Designing a Minibinder for Ketohydroxyglutarate Aldolase

The starting design is an 87-residue minibinder that lays its first strand alongside a strand of its target, ketohydroxyglutarate aldolase from Corallococcus. All structures and binding effects described here are computed, and none has been measured.

Target sequence: MSKDVTVNVLIADPFLERIDGVVSGLRAAGLRDITVLAEVGLVQGVAREDTLAGLERVPGVSAVERSREVRVPPPGSETQ

Starting binder sequence: SSEIEEFVQKYGEGYEVKIQLFDPKKYKRAYAIVYVEKDGDEIKMIIRSEEDLELFERWIERLEESEENRESAEKLREVLEELRRER

Binder Val17, Ile19 and Leu21 form backbone hydrogen bonds with target Val72, Val70 and Arg68. The following binder loop reaches target Leu10, Asp13 and Val40, while the binder's third helix lies near the target's Pro73 to Gly76 loop. Every substitution below is in the binder, and each mutant is compared with the parent sequence, the best design up to that point.

What happens when Leu21→Phe is paired with Tyr27→Met? Predicted binding is about the same, so the parent sequence stays. Phe21 keeps the strand pairing and adds contact with target Val70. In the loop, Met27 gives up tyrosine's hydrogen bond to the target Val40 backbone but lies against Leu10, Val40 and Leu42. Extra nonpolar contact may offset the lost bond.

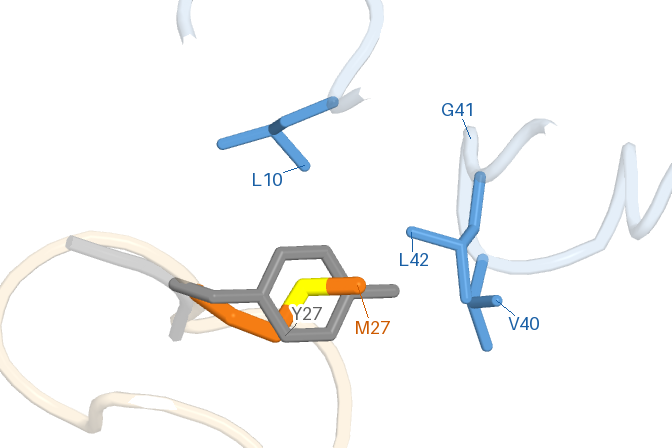
Tyr27→Met near target Leu10, Val40 and Leu42, with the old side chain gray, the new one orange and target residues blue. Each close-up shows one of several predicted models, with close polar atoms joined by dashes; the text counts only contacts that most of the models share.

How does Leu21→Ile with Lys26→Met fare? The score is essentially level, and neither is kept. Ile21 retains the backbone bond to target Arg68 but no longer rests against that residue. Met26 settles on target Glu65, which the loop lysine only grazed, and binder Phe22 picks up target Asn8. These exchanges seem to matter little overall.

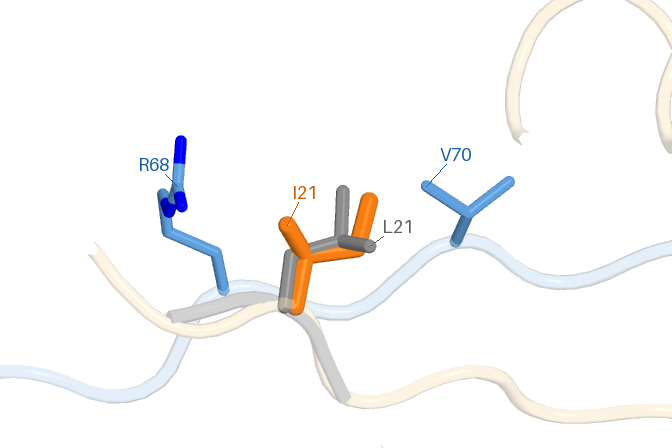
Leu21→Ile beside target Arg68 and Val70.

What follows from Asp23→Ser and Ile46→Lys? The mutant is expected to be a weaker binder and is set aside. It has no reliable pose, so only the old contacts offer clues. Serine removes a loop charge that sat near the like-charged target Glu65. However, Ile46, on the third strand, covered target Glu39 and Val40, and lysine may be a poor replacement against the valine.

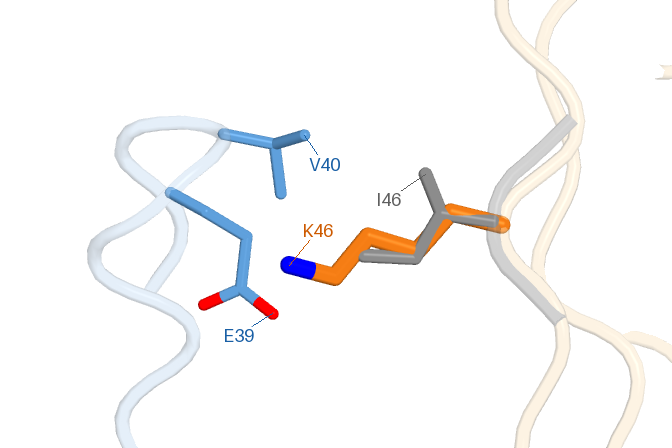
Ile46→Lys, overlaid on the earlier pose, near target Glu39 and Val40.

What is the effect of Ile19→Glu with Arg48→Tyr? The pair is computed to be highly unfavorable and is dropped, with no dependable placement on the target. Ile19 paired with target Val70 in the middle of the strand, where a charge could be costly. Loop residue Arg48 only brushed target Glu39 and Val40, though its loss may contribute.

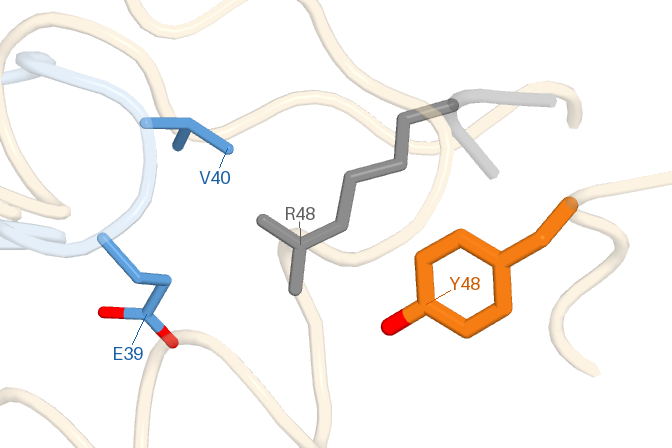
Arg48→Tyr, overlaid on the earlier pose, near target Glu39 and Val40.

Where do Glu13→Asp and Asn69→Gln lead? This mutant is inferior by the score, its pose is uncertain, and it is not retained. Both substitutions preserve chemistry while changing length, in loops that scarcely reached target Pro75 and Gly76. Such faint contacts do not explain the decline.

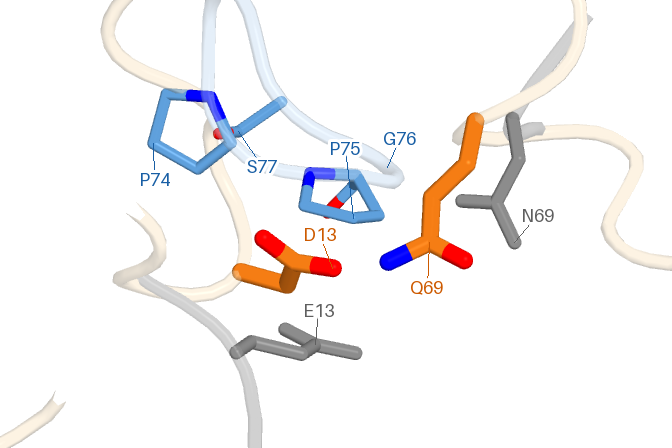
Asn69→Gln and Glu13→Asp, overlaid on the earlier pose, near target Pro75 and Gly76.

What if the strand takes Lys18→Gln and Ile19→Gln? A much weaker binder is expected, and the parent sequence stands. No trustworthy pose emerges. Replacing Lys18 removes a positive charge beside target Arg71, but position 19, opposite target Val70, again loses a hydrophobic side chain. Since glutamine is neutral, charge alone seems unlikely to be the trouble there.

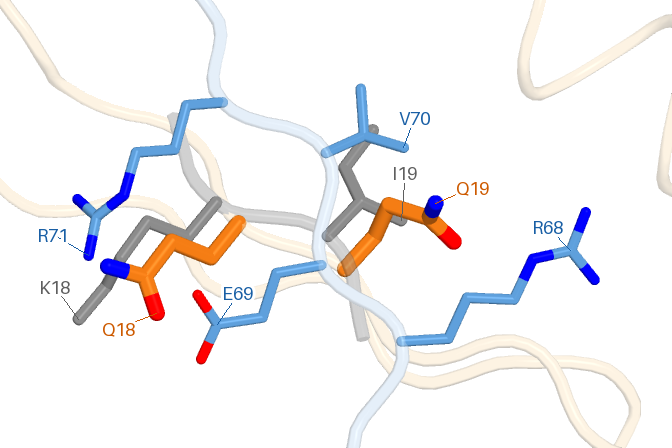
Lys18→Gln and Ile19→Gln opposite target Glu69, Val70 and Arg71.

How do the loop substitutions Lys26→Leu and Glu68→Arg compare? They are computed to be favorable, and both enter the parent sequence. Leu26 rests on target Glu65, much as methionine did. Binder Arg68 stays against target Gly76, though the backbone bond there is lost, and binder Leu21 gains target Val70. The charge reversal might suit nearby target Glu78, but no salt bridge appears and the cause remains unclear.

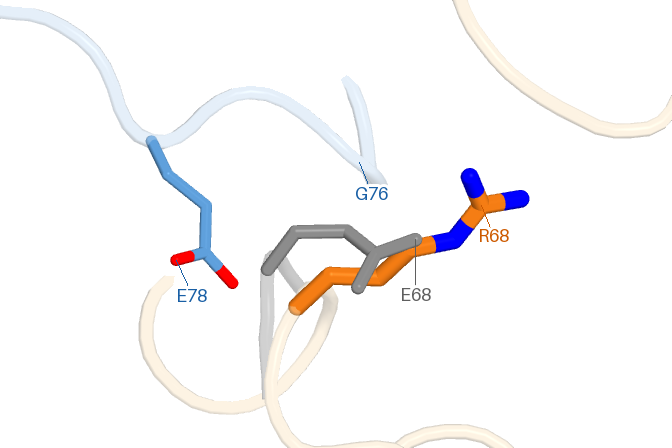
Glu68→Arg near target Gly76 and Glu78.

What comes of Arg29→Leu with Ser72→Trp? The mutant is far inferior by the score and is discarded without a credible pose. From its loop, Arg29 formed a salt bridge with target Asp13 and hydrogen bonds to the Ile11 and Gly41 backbones, which leucine cannot supply. Ser72, in the third helix, bonded to the target Pro73 backbone, where tryptophan may be too bulky. Either change could be responsible.

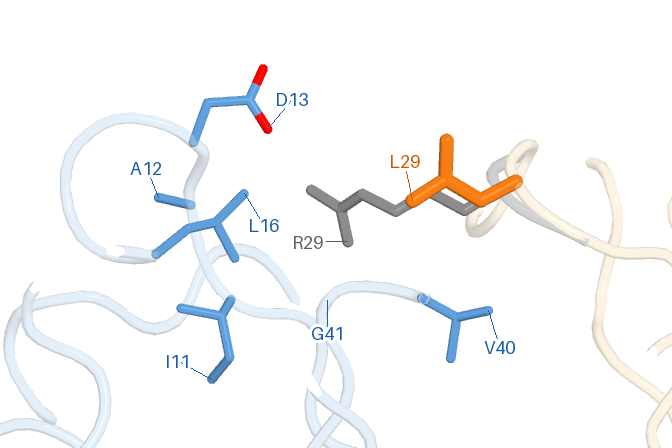
Arg29→Leu among target Ile11, Asp13, Leu16, Val40 and Gly41.

How does the strand respond to Lys18→Met and Ile19→Ala? The combination is computed to be unfavorable and is not adopted. Met18 still lies on target Glu69 and Arg71, without the charge repulsion, and Ala19 keeps the backbone bond to Val70. Binder Glu86 gains a salt bridge with target Arg68, while binder Gln20 loses its bond to that residue's backbone. Alanine may be too small to support the strand as isoleucine does.

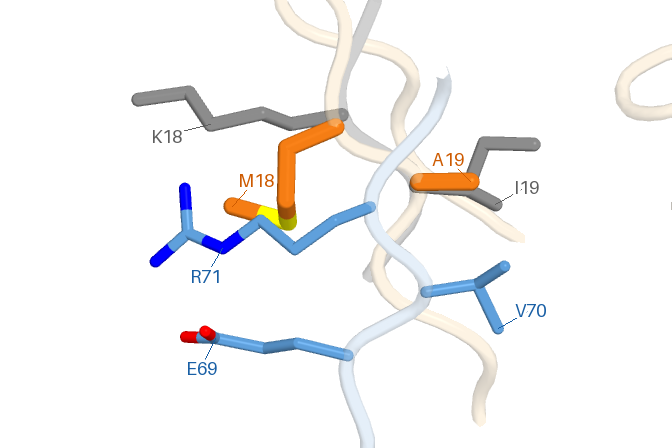
Lys18→Met and Ile19→Ala opposite target Glu69, Val70 and Arg71.

What do Leu21→Asn and Arg68→Gln do? The mutant is expected to be a weaker binder, leaving the parent sequence in place. Asn21 preserves strand pairing but loses the packing against target Arg68 and Val70, and binder Gln68 all but leaves target Gly76. Because phenylalanine and isoleucine were tolerated at position 21, a hydrophobic residue probably suits it, although the loop change may share the blame.

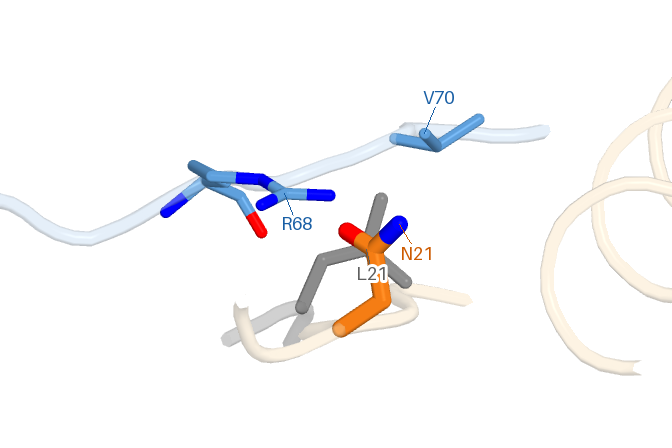
Leu21→Asn beside target Arg68 and Val70.

What is the result of Glu16→Gln with Val17→Ile, early in the first strand? This mutant is superior by the score and becomes the parent sequence. Gln16 gives up the salt bridge to target Arg71 and only skims Pro74. The larger Ile17 keeps its hold on target Val72 and extends to Pro75. Binder Lys18 now forms a salt bridge with target Glu69, binder Glu71 meets target Pro73, and binder Ser72 bonds to the Pro74 backbone. A closer fit to the prolines plausibly outweighs the lost bridge.

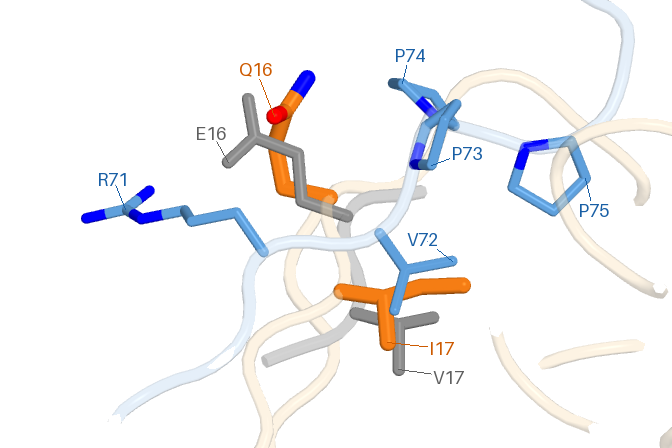
Val17→Ile and Glu16→Gln along target Arg71 to Pro75.

How does the loop take Leu26→His and Tyr27→Leu? A stronger binder is expected, and both substitutions are carried forward. His26 hydrogen-bonds to target Glu65 and lies against Leu10 and Ala63. Leu27 keeps target Leu10 but releases Val40, which gains a backbone bond from binder Arg29 and contact with binder Ala30. Histidine's flat, polar ring seems suited to this mixed surface, though the gain belongs to the pair.

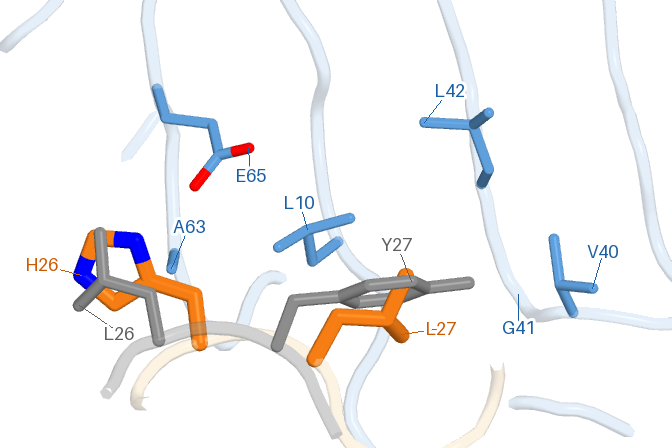
Tyr27→Leu and Leu26→His near target Leu10, Val40, Ala63 and Glu65.

What happens with Gln20→Tyr and Ser72→Phe? The score marks the mutant as far inferior, so it is dropped, and its placement is unresolved. On the strand, Gln20 bonded to target Gln44, Ser67 and the Arg68 backbone, while Ser72 bonded to the backbones of target Pro73 and Pro74. Aromatic rings probably cannot reproduce these close polar fits.

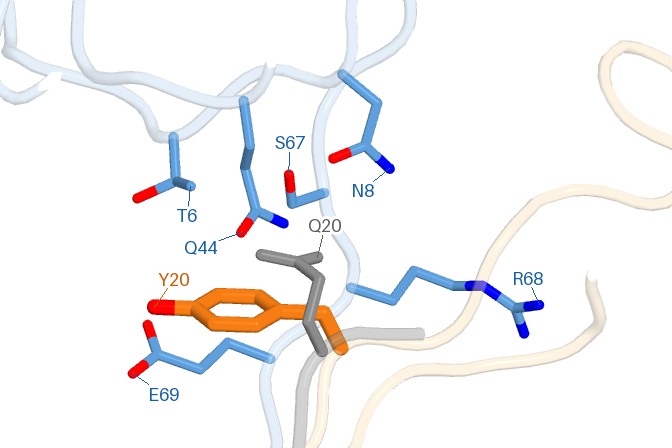
Gln20→Tyr near target Gln44, Ser67 and Arg68.

What about His26→Lys with Glu71→Phe? These substitutions are computed to be unfavorable and are not kept. Phe71, in the third helix, extends its contact from target Pro73 to Glu78, Thr79 and Gln80. Lys26, however, loses the bond to target Glu65 and only grazes Leu10 and Ala63, and binder Gln20 lets go of the target Arg68 backbone. The added contact apparently does not repay these losses.

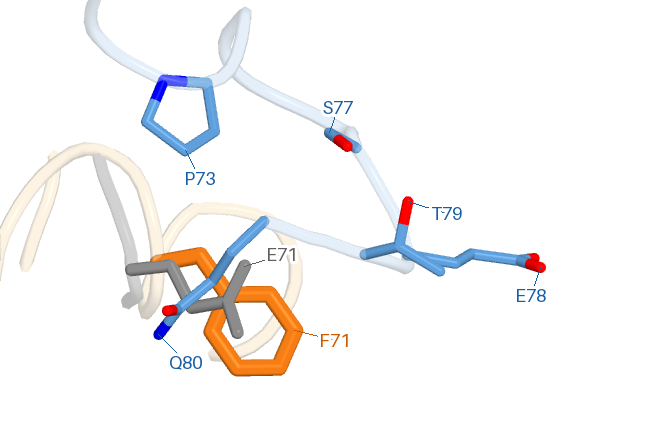
Glu71→Phe near target Pro73, Glu78, Thr79 and Gln80.

How do Glu13→Asn and Ser72→Gly perform? The mutant is expected to be a weaker binder, and the parent sequence holds. Asn13 largely withdraws from target Pro75 and Gly76, and Gly72 has no hydroxyl to bond with the proline backbones. Binder Gly14 and Ile17 also lose target Pro75. That loop seems to be held more loosely, despite a new salt bridge from binder Arg68 to target Glu78.

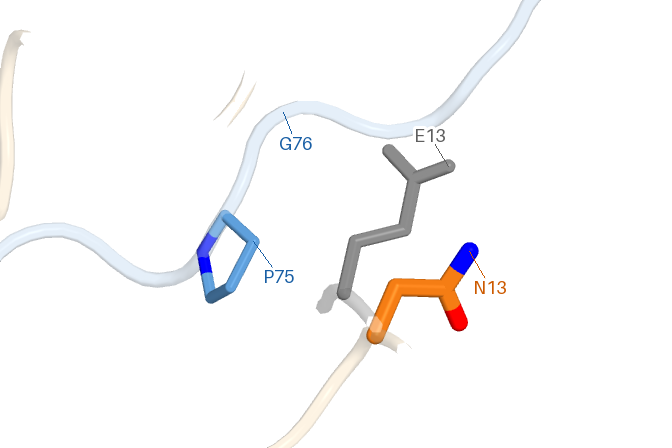
Glu13→Asn near target Pro75 and Gly76.

What follows from His26→Asp with Ser72→Ala? The change is computed to be strongly unfavorable and is rejected. Asp26 puts a negative charge beside target Glu65 in place of a hydrogen bond, and binder Leu27 loses target Leu10. Ala72 still touches target Pro75 but cannot make serine's hydrogen bonds. Repulsion and the missing hydroxyl may both contribute.

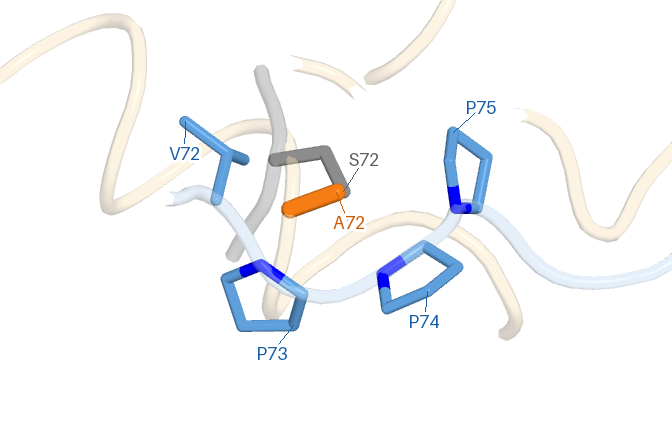
Ser72→Ala beside target Pro73, Pro74 and Pro75.

What is the effect of Ile19→Val and Gln20→Asn? A far weaker binder is expected, so neither is retained. Val19 keeps the backbone bond to target Val70 but no longer reaches Val72. Asn20 holds target Ser67 while losing Gln44 and the Arg68 backbone. Each side chain is only one carbon shorter, which suggests that reach matters along this strand.

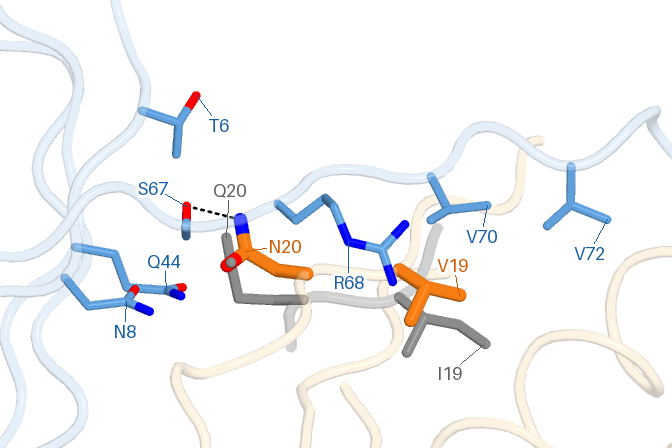
Gln20→Asn and Ile19→Val near target Gln44, Ser67, Arg68, Val70 and Val72.

How does Asp23→His with Leu27→Tyr turn out? By the score it is far inferior, and the parent sequence is unchanged. His23 loses the backbone-mediated bond to target Glu65, and Tyr27 leaves Leu10 without finding a steady partner. The binder shifts, breaking Ile17's pairing with target Val72 and Gln20's bonds to target Ser67 and Arg68. Tyrosine was accommodated here earlier, so the cause may be His23 or a poor fit between Tyr27 and His26.

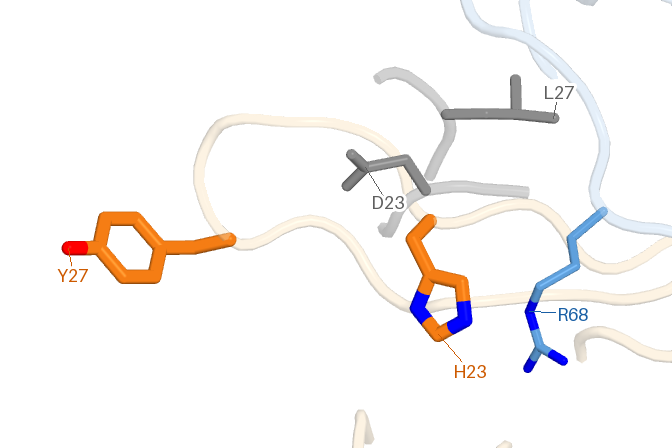
Leu27→Tyr and Asp23→His near target Arg68, with the old binder overlaid on the new pose.

The best design overall carries Glu16→Gln, Val17→Ile, Lys26→His, Tyr27→Leu and Glu68→Arg. It is expected to be a much stronger binder than the starting design, and its interface is modelled with confidence.

Final binder sequence: SSEIEEFVQKYGEGYQIKIQLFDPKHLKRAYAIVYVEKDGDEIKMIIRSEEDLELFERWIERLEESERNRESAEKLREVLEELRRER

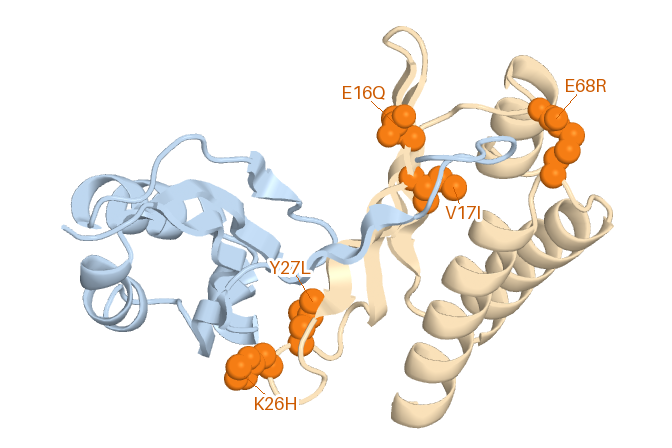
The final complex, with the target pale blue, the binder pale orange and side chains that differ from the start as orange spheres.

Because substitutions always came in pairs, preferences at single positions are inferences. The predictions favor a binder strand paired with target Arg68, Val70 and Val72, carrying isoleucine at 17 and 19, a hydrophobic residue at 21 and glutamine at 20 to reach target Gln44 and Ser67. In the next binder loop they favor His26 against target Glu65, Leu27 on target Leu10, and Arg29 engaging target Asp13 and nearby backbone. Binder Ile46 offers nonpolar cover for target Val40, and binder Ser72 supplies a small hydrogen-bond donor to the target's proline-rich loop.

The predictions argue against shorter or polar side chains at binder position 19, a shorter or aromatic one at 20, and a negative charge at 26. Every mutant that replaces binder Glu13, Asp23, Arg29 or Ser72 is also computed to be unfavorable, so these are best left in place.